Mutations in a minibinder against a Heligmosomoides polygyrus Sushi domain-containing protein

The binder covers a largely hydrophobic surface on a Sushi domain-containing protein from Heligmosomoides polygyrus, formed by the target's N-terminal helical segment and neighbouring strands and loops. All structures and effects on binding described here are model predictions, and none has been measured in an assay.

Target sequence, which may be one domain of the protein: MLQLLFVLKEVVTALFNVSDCDPPSIKGVRHLRFDKEPVNGKYPLHTTAEAGLCGYGFRLRDGLSFAICVDGQWTEFGRCPYDCRLSDLLKMNFTDPEPFPNRGDVSDSREHATQARAFCTRGEGPTARRVPHYFNCEDGTWSDYDRHNRC

Starting binder sequence: MRNLTVSEDELNDIAEVAPNLPPDLRRIAYMYLLYVIAKQFPEASDAEIRRTARELLRELERELA

Modelled complex:
Amino acid sequence: MLQLLFVLKEVVTALFNVSDCDPPSIKGVRHLRFDKEPVNGKYPLHTTAEAGLCGYGFRLRDGLSFAICVDGQWTEFGRCPYDCRLSDLLKMNFTDPEPFPNRGDVSDSREHATQARAFCTRGEGPTARRVPHYFNCEDGTWSDYDRHNRC
Amino acid sequence: MRNLTVSEDELNDIAEVAPNLPPDLRRIAYMYLLYVIAKQFPEASDAEIRRTARELLRELERELA
């Protein structure tokens, strides 16, 4: 009860503050839809913004698909899935990271739901072998789902 | 992984929850309540968030009466 009363007080305070908002910004969303038109480059108090899909049809995560102009600021949207970096596979003690399949694009940034390959060494001495491991980019983190395994 | 949205049917249903609030204020208050509740209770389900927002919208109507 006391937590909910605190929430209600916060809402009342924010709803009756009277400041317009600058245009909102969100990375990775293809478009925003607004229920009010801007005036002199600012959105009126209580304008709502709805975010469309992220790239490749992915939905926002970890939040709401909308935001509201209250108290001169937008409430927080969710976010699109994060890209991964091939260079992070080096920090995970793999070598020679590359996109999988490798189509010649050498950029470090890899989009969510794409794959990479990197290598580790199994064994020691003259019988050591270079072993491939395969990874999915899962929202900014490489997931090693190829369980043949061990380095 | 939360992707909370608001449908027009849902916004029509809150007219029965708080009929004495002006429609624009009712809509915005509900949407802002969804935001605040979701932020303060990150483990709550979407259903719990919506139910709590309806309860607080009713309380808001009483406070403004």
């Amino acid at each position: 009860m006391l937590q909910l009363l605190f929430v209600l007080k916060e809402v009342v305070t924010a709803l009756f503050n009277v400041s317009d908002c600058d245009p909102p910004s969100i990375k990775g969303v293809r478009h925003l839809r607004f229920d009010k038109e801007p005036v002199n480059g600012k959105y009126p108090l209580h304008t709502t913004a709805e975010a469309g899909l992220c790239g490749y049809g992915f939905r926002l995560r970890d939040g709401l698909s909308f935001a509201i102009c209250v108290d001169g600021q937008w409430t927080e949207f969710g976010r699109c899935p994060y890209d991964c970096r091939l260079s992070d596979l080096l920090k995970m003690n793999f070598t020679d990271p590359e996109p999988f399949p490798n189509r010649g694009d050498v950029s470090d940034s890899r989009e969510h739901a794409t794959q990479a390959r990197a290598f580790c060494t199994r064994g020691e001495g003259p019988t050591a072998r270079r072993v491939p491991h395969y990874f999915n980019c899962e929202d900014g983190t490489w997931s090693d789902y190829d369980r043949h395994n061990r380095c | 992984m939360r992707n909370l949205t608001v449908s027009e049917d849902e916004l029509n249903d809150i007219a029965e929850v708080a009929p004495n609030l002006p429609p624009d204020l009712r809509r915005i208050a509900y949407m802002y309540l969804l935001y605040v509740i979701a932020k303060q209770f990150p483990e709550a389900s979407d259903a719990e968030i919506r139910r709590t927002a309806r309860e607080l919208l009713r309380e808001l109507e009483r406070e403004l009466a």

The binder has 65 residues, arranged as an N-terminal loop and three helices. Its loop runs along target residues 60 to 66, its second helix crosses the middle of the site, and its third lies against the target's N-terminal segment. Each step mutates the current lead, initially the starting binder, and is compared with it. All mutations are in the binder.

Step 1. Thr52Asn, in the third helix, leaves the binder about as likely to bind, by the model. Thr52 packs against target Leu4, whereas asparagine keeps no steady contact. This small contact therefore appears dispensable. The current lead stays.

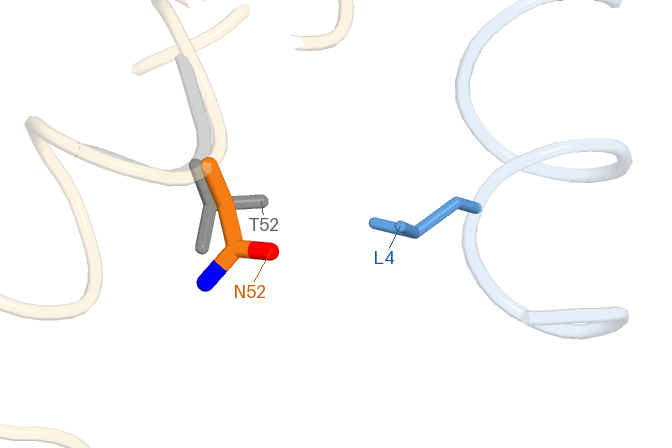
Thr52Asn near target Leu4, with the old side chain in gray, the new one in orange and target residues in blue. Here and below, any dashes link polar atoms that lie close in one sampled model; the discussion ignores those that don't recur across predictions.

Step 2. Ala15Ser, Ile28Gln and Ala38Arg together make the binder far less likely to bind, by the model, and are dropped. In the current lead, Ala15 in the first helix has no steady target contact. In the second helix, Ile28 rests on target His46 and Ile68, and Ala38 grazes target Leu64. The variant cannot be placed reliably. Polar groups at two nonpolar contacts are a plausible cause, but the three effects cannot be separated.

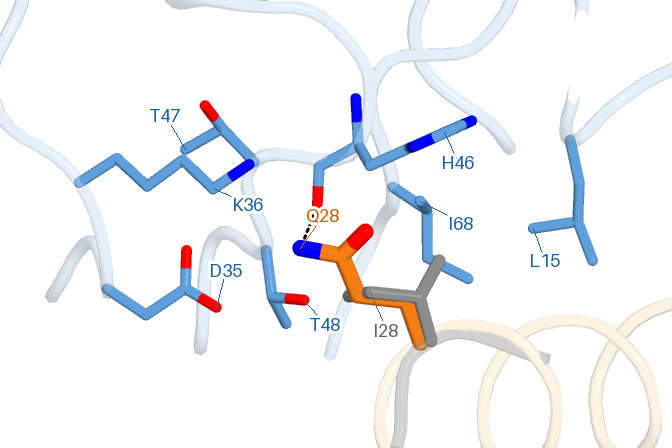
Ile28Gln with target residues including Leu15, His46, Thr48 and Ile68.

Step 3. With Thr5His, Val36His and Thr52Leu, the model rates the binder less likely to bind. In the N-terminal loop, His5 hydrogen-bonds to target Ser65, which threonine only brushed. His36, in the second helix, keeps valine's packing on target Val7 and Glu10, and Leu52 stays on target Leu4. Elsewhere, binder Arg27 gains a salt bridge to target Asp35, while binder Leu64 loses target Phe16. These contacts do not clearly explain the decline, and the set is discarded.

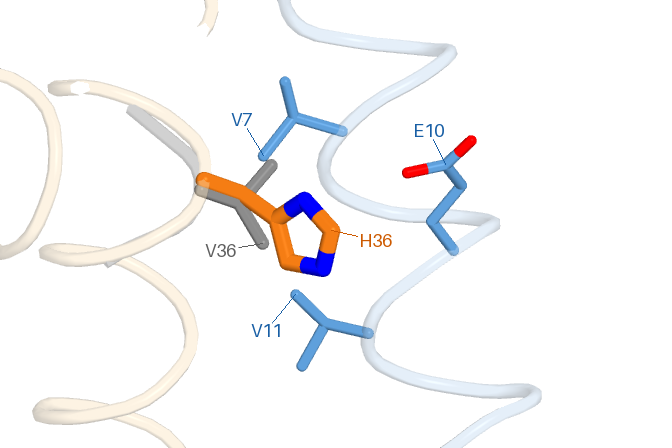
Val36His beside target Val7, Glu10 and Val11.

Step 4. Asn3Val, Ala38Phe and Asp46Ala give a binder that is more likely to bind, by the model. Phe38 spreads across target Asp62, Gly63 and Leu64, where alanine hardly reached. Val3 touches target Leu60 more lightly than asparagine did, and position 46, in the third helix, has no steady contact before or after. Binder Ile28 also gains target Leu15, while binder Leu4 loses one hydrogen bond to target Ser65. The ring's broad cover of the target loop is a plausible source of the gain, though it is not tested alone. All three mutations enter the current lead.

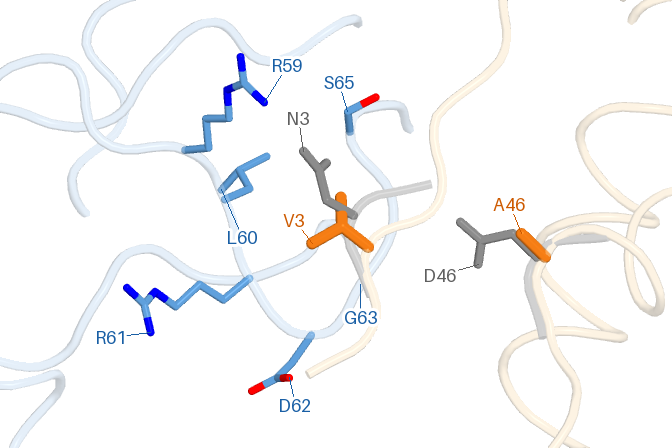
Asn3Val and Asp46Ala, with target residues including Leu60, Gly63 and Ser65.

Step 5. Arg2Asn, in the N-terminal loop, also makes binding more likely in the model and is carried forward. Arg2 forms backbone hydrogen bonds with target Asp62 and Gly63, whereas Asn2 only skims target residues 60 to 63. Binder Met1 loses target Arg61, but binder Val3 now packs on target Leu60, Leu64 and Ser65. The loop seems to settle differently, trading terminal contacts for a better seat for the valine.

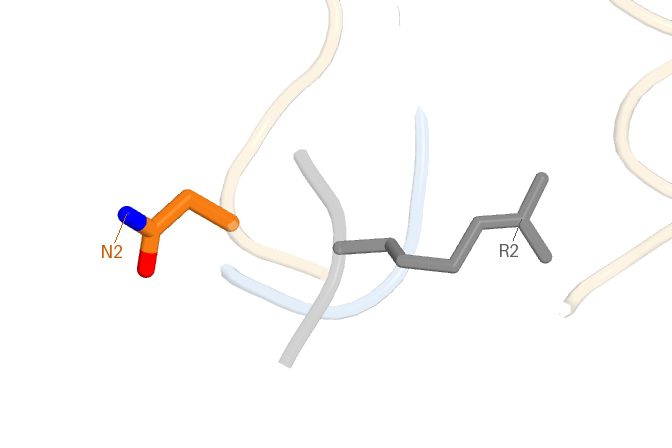
Arg2Asn, with no target residue near enough to be drawn.

Step 6. Leu33Ile with Phe38Lys, both in the second helix, is less likely to bind, by the model. Ile33 retains leucine's contact with target Val11. Lys38 still lies on target Gly63 and Leu64 but loses the ring's contact with Asp62, and forms no salt bridge to it. A flexible, charged chain may cover this loop less well than a flat ring, although isoleucine could also contribute. Neither mutation is kept.

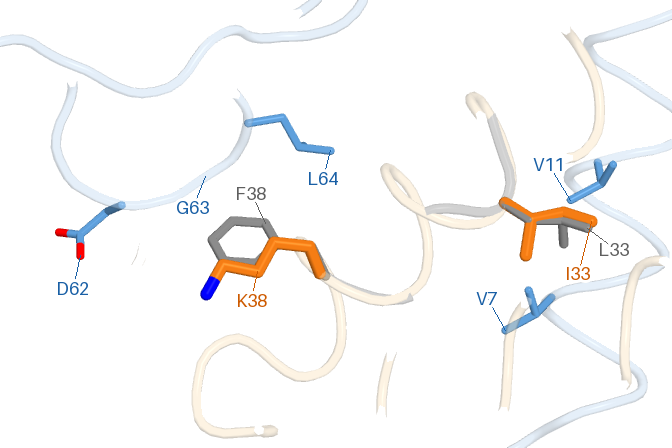
Phe38Lys and Leu33Ile with target Val7, Val11, Asp62, Gly63 and Leu64.

Step 7. After Leu4Ile and Lys39Arg, the modelled likelihood of binding is essentially unchanged. Ile4 preserves the backbone hydrogen bonds to target Gly63 and Ser65 and the packing on target Leu64. In the second helix, Arg39 forms a salt bridge with target Glu10 in place of lysine's bridge with Glu76. Both mutations conserve side-chain character, which probably explains the tolerance. The current lead is retained.

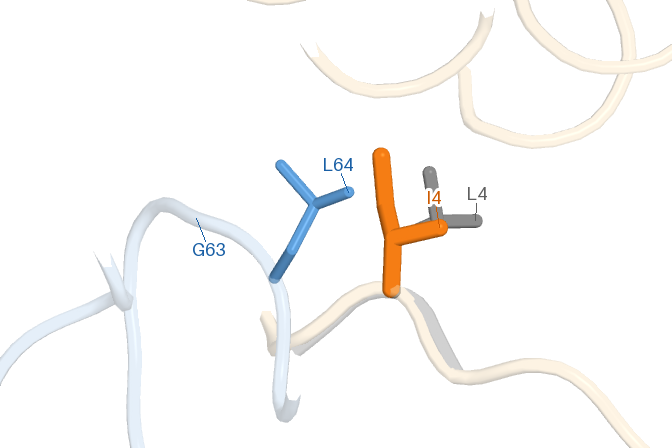
Leu4Ile next to target Gly63 and Leu64.

Step 8. Ile28Gln combined with Lys39Arg is far less likely to bind, by the model, and is rejected. Gln28 packs on and hydrogen-bonds to target His46 but gives up isoleucine's contact with target Ile68. Arg39 makes the same exchange of salt bridges that was tolerated in step 7, so glutamine is the likelier cause. A hydrogen bond apparently does not repay the loss of nonpolar packing here.

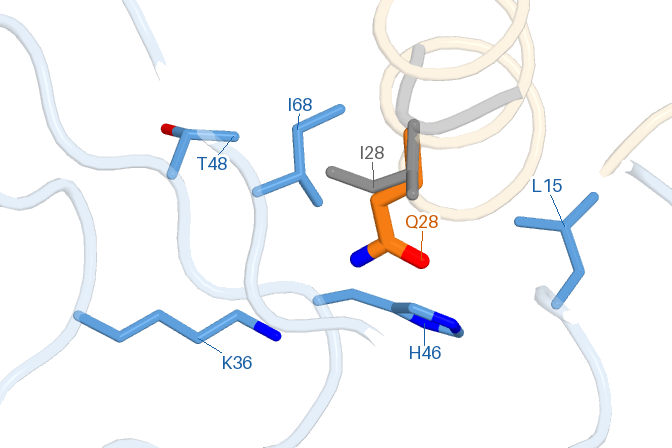
Ile28Gln among target Leu15, Lys36, His46, Thr48 and Ile68.

Step 9. The model finds the binder less likely to bind with Ile28Val and Ala29Arg. The shorter Val28 keeps target His46 but no longer reaches Ile68. Next to it, Arg29 packs on target Leu15, which alanine only grazed, bringing a charged side chain to a greasy surface. Either change could be responsible, and both are set aside.

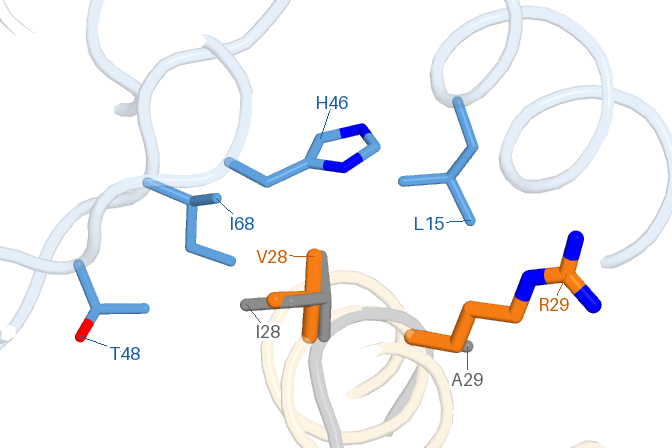
Ile28Val and Ala29Arg with target Leu15, His46, Thr48 and Ile68.

Step 10. Val36Arg and Ile37Val, neighbours in the second helix, make the binder more likely to bind, by the model. Val36 packed on target Val7; Arg36 instead lies against target Phe6 and forms a salt bridge with Glu10. Position 37 remains marginal, brushing target Leu2 and Phe6 rather than Val7. Binder Tyr32, Gln40 and Phe41 gain target Leu15, Leu5 and Leu2, respectively, while binder Leu56 loses target Val7. Arginine's long chain and positive tip plausibly suit this mixed nonpolar and acidic patch, though two residues change at once. The pair joins the current lead.

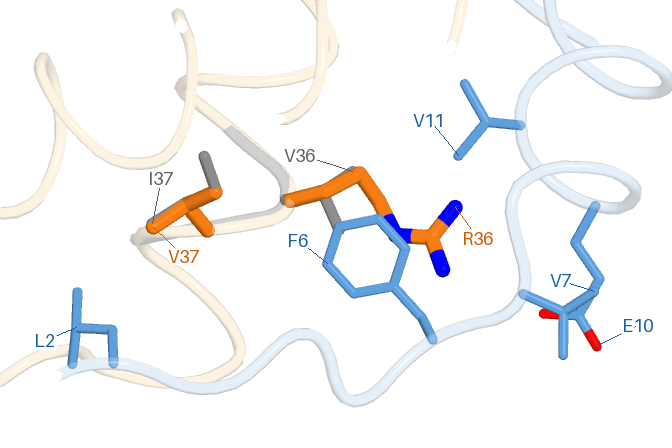
Val36Arg and Ile37Val facing target Leu2, Phe6, Val7, Glu10 and Val11.

Step 11. With Ile28Lys, Leu56Phe and Leu60Ile, binding becomes far less likely in the model. Lys28 forms a salt bridge with target Asp35 and a hydrogen bond to the His46 backbone, but its charge sits close to target Lys36 while the chain lies on Thr48 and Ile68. In the third helix, Phe56 keeps target Leu4 and swaps Phe6 for Val7, and Ile60 packs on target Leu8 and Val11, where leucine made only light contacts. Binder Arg36 also loses target Phe6. Repulsion and a partly buried charge may outweigh the new contacts, but no mutation is isolated, and none is kept.

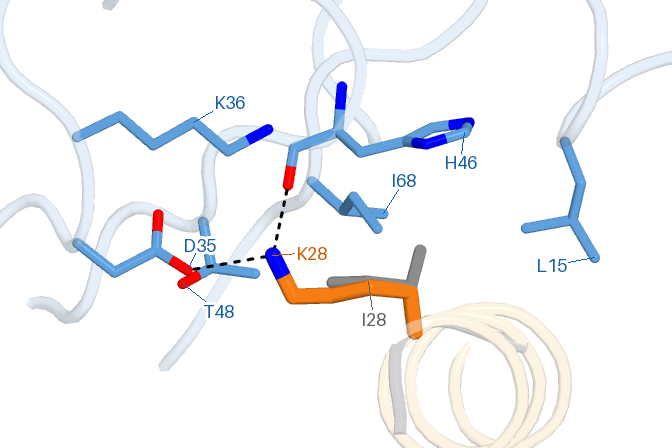
Ile28Lys with target residues including Asp35, Lys36, His46 and Ile68.

Step 12. Arg36Ala together with Phe38Lys is less likely to bind, by the model. Ala36 loses both the packing on target Phe6 and the salt bridge to Glu10, and Lys38 again fails to cover target Asp62. Binder Lys39 also loses its bridge to target Glu76. Either mutation could account for the decline, and the current lead stands.

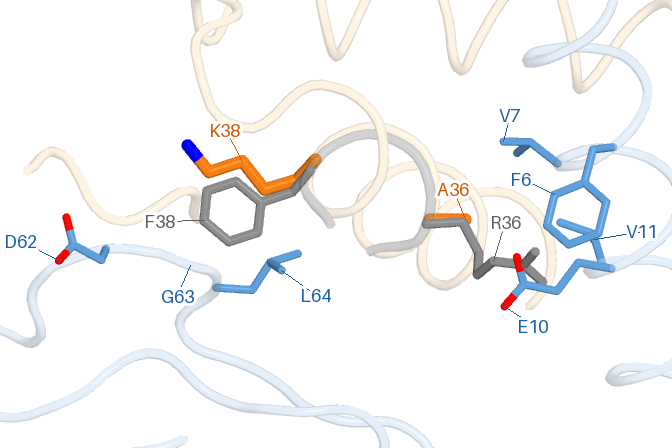
Phe38Lys and Arg36Ala with target residues including Phe6, Glu10, Asp62 and Leu64.

Step 13. Arg36Glu alone lowers the modelled likelihood of binding and is not adopted. Glu36 packs on target Val7 instead of Phe6 and places a negative charge beside target Glu10, turning an attraction into a repulsion. The bridge from binder Lys39 to target Glu76 also disappears. This single mutation supports a preference for positive charge at position 36.

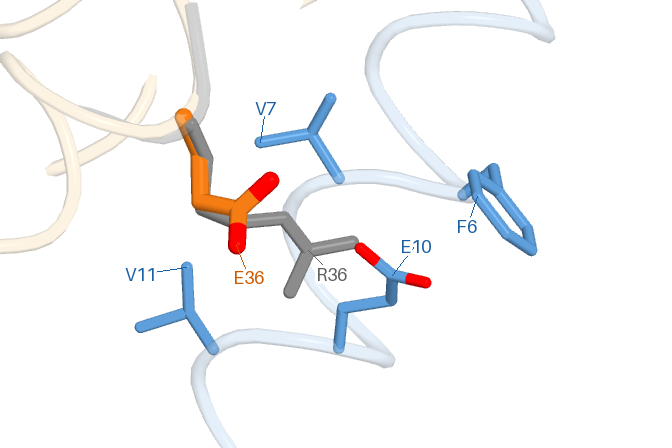
Arg36Glu beside target Phe6, Val7, Glu10 and Val11.

Step 14. Leu56Ile yields a binder less likely to bind, by the model. Isoleucine keeps target Leu4 but contacts Val7 in place of Phe6. Binder Arg36 also loses target Phe6, and binder Gln40 loses target Leu5, although new contacts form with target Leu8 and Leu15. The two isomers are similarly hydrophobic, so shape probably matters: leucine may fit the target's N-terminal segment better. Leu56 stays.

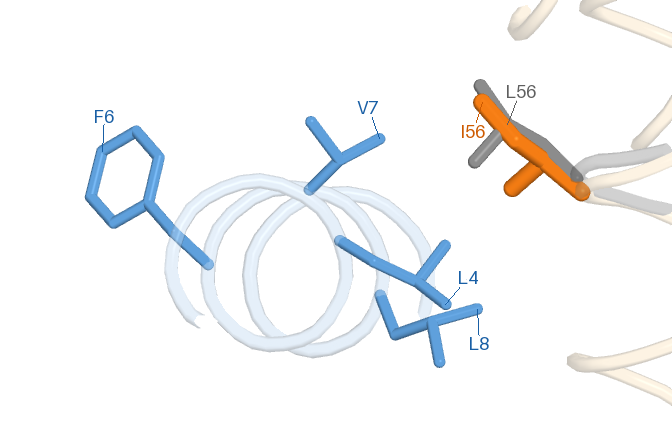
Leu56Ile against target Leu4, Phe6, Val7 and Leu8.

Step 15. Leu4Phe and Arg36Gln leave the binder less likely to bind in the model, and are discarded. Phe4 keeps the backbone hydrogen bonds to target Gly63 and Ser65 and the packing on target Leu64. The neutral Gln36 loses target Phe6 and the Glu10 salt bridge, and only grazes Val11. With the contacts of position 4 intact, the loss of arginine is the more probable explanation.

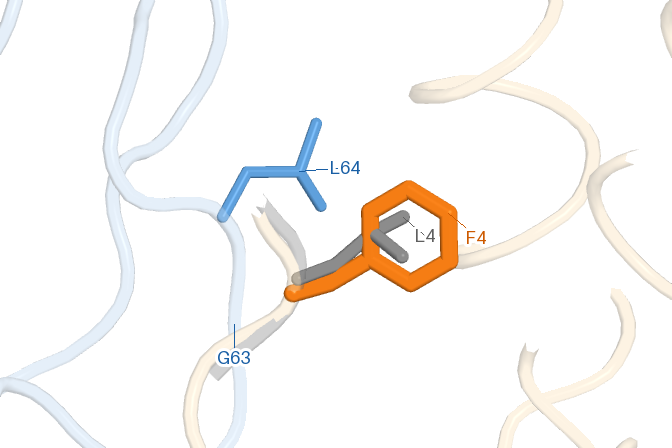
Leu4Phe next to target Gly63 and Leu64.

Step 16. Phe41Met, in the loop after the second helix, is about as likely to bind as the current lead, by the model. Phenylalanine packs on target Leu2, while methionine has no steady contact. Binder Leu56 and Glu59 gain target Leu8, and binder Arg36 shifts its packing from target Phe6 to Glu10. The contacts with Leu2 and Phe6 thus seem replaceable. The mutation is not taken forward.

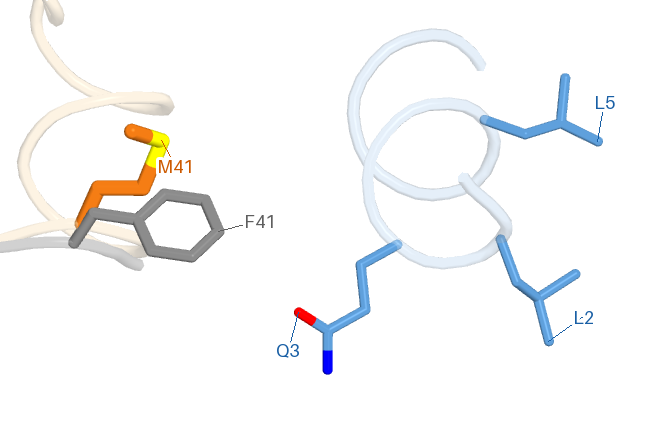
Phe41Met near target Leu2, Gln3 and Leu5.

Step 17. Arg36Asn with Glu59Asp makes binding less likely, by the model. The short, neutral Asn36 packs on target Val7, without arginine's Phe6 contact or its salt bridge to Glu10. Position 59, in the third helix, only brushes target Leu8 with either acid. The lost salt bridge is again the likelier cause, and the current lead is unchanged.

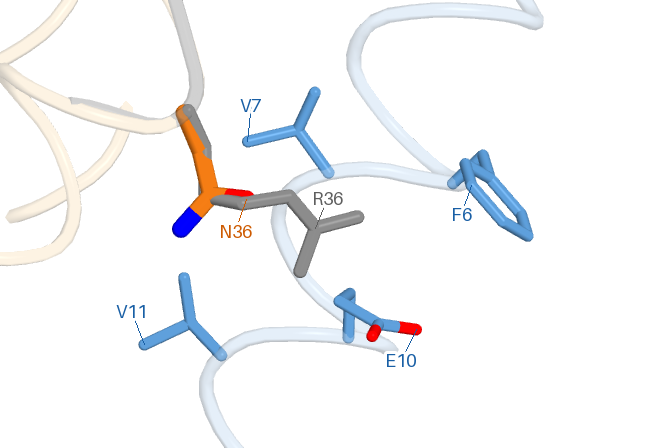
Arg36Asn with target Phe6, Val7, Glu10 and Val11.

Step 18. Leu34Glu and Leu60Phe produce a binder far less likely to bind, by the model. In the current lead, binder Leu34 of the second helix packs on target Phe66, and binder Leu60 lightly touches target Leu8, Val12 and Leu15. The variant has no dependable predicted placement. A carboxylate against an aromatic face, or a bulky ring crowding the helices, could explain this. Neither mutation is retained.

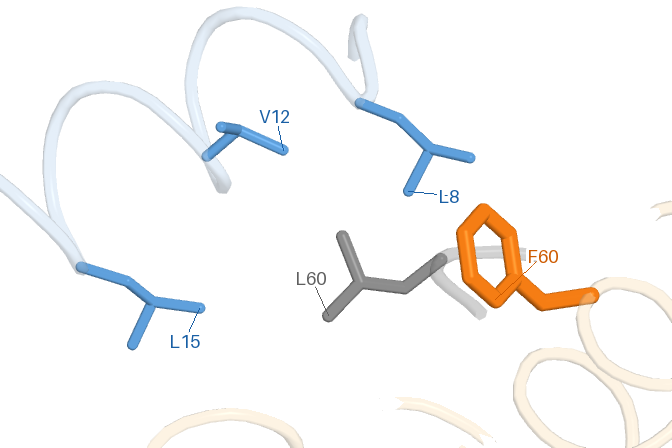
Leu60Phe near target Leu8, Val12 and Leu15, with the variant superimposed on the earlier design's pose.

The best design overall is the one from step 10, carrying Arg2Asn, Asn3Val, Val36Arg, Ile37Val, Ala38Phe and Asp46Ala. By the model, it is far more likely to bind than the starting binder, and its interface is predicted with confidence.

Final binder sequence: MNVLTVSEDELNDIAEVAPNLPPDLRRIAYMYLLYRVFKQFPEASAAEIRRTARELLRELERELA

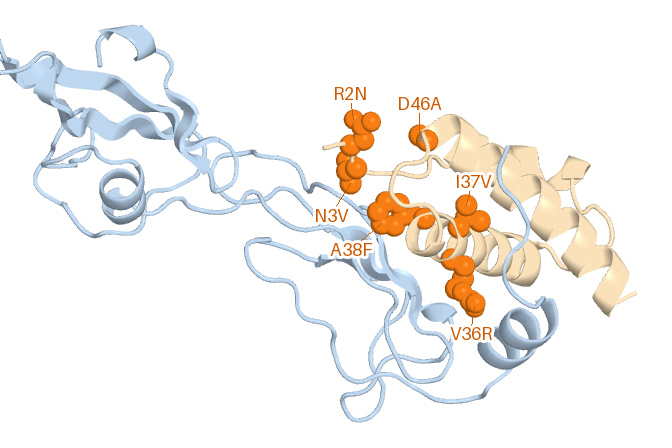
The final complex, with the target in pale blue, the binder in pale orange and side chains that differ from the start as orange spheres.

The predictions favor a second helix with a nonpolar centre. Binder Met31, Tyr32, Leu33, Leu34 and Tyr35 together cover target Val11, Leu15, Phe66, Ile68 and Thr75, although only positions 33 and 34 among these are varied. Isoleucine is preferred at binder position 28, by target His46, and phenylalanine at 38, over target residues 62 to 64; both preferences rest on combined mutations. Positive charge suits the acidic edge, with binder Arg36 paired to target Glu10 and binder Lys39 to target Glu76.

On the flanks, the predictions favor asparagine over arginine at binder position 2, with binder Val3 packed on the target loop and an aliphatic residue at position 4 whose backbone pairs with target Gly63 and Ser65. Leucine is preferred at binder position 56, against target Leu4 and Phe6, while positions 41 and 52 appear more forgiving. The modelled results argue against polar or charged residues at binder positions 28, 34 and 38, and against acidic or shorter neutral replacements for Arg36, even where a variant gains contacts elsewhere.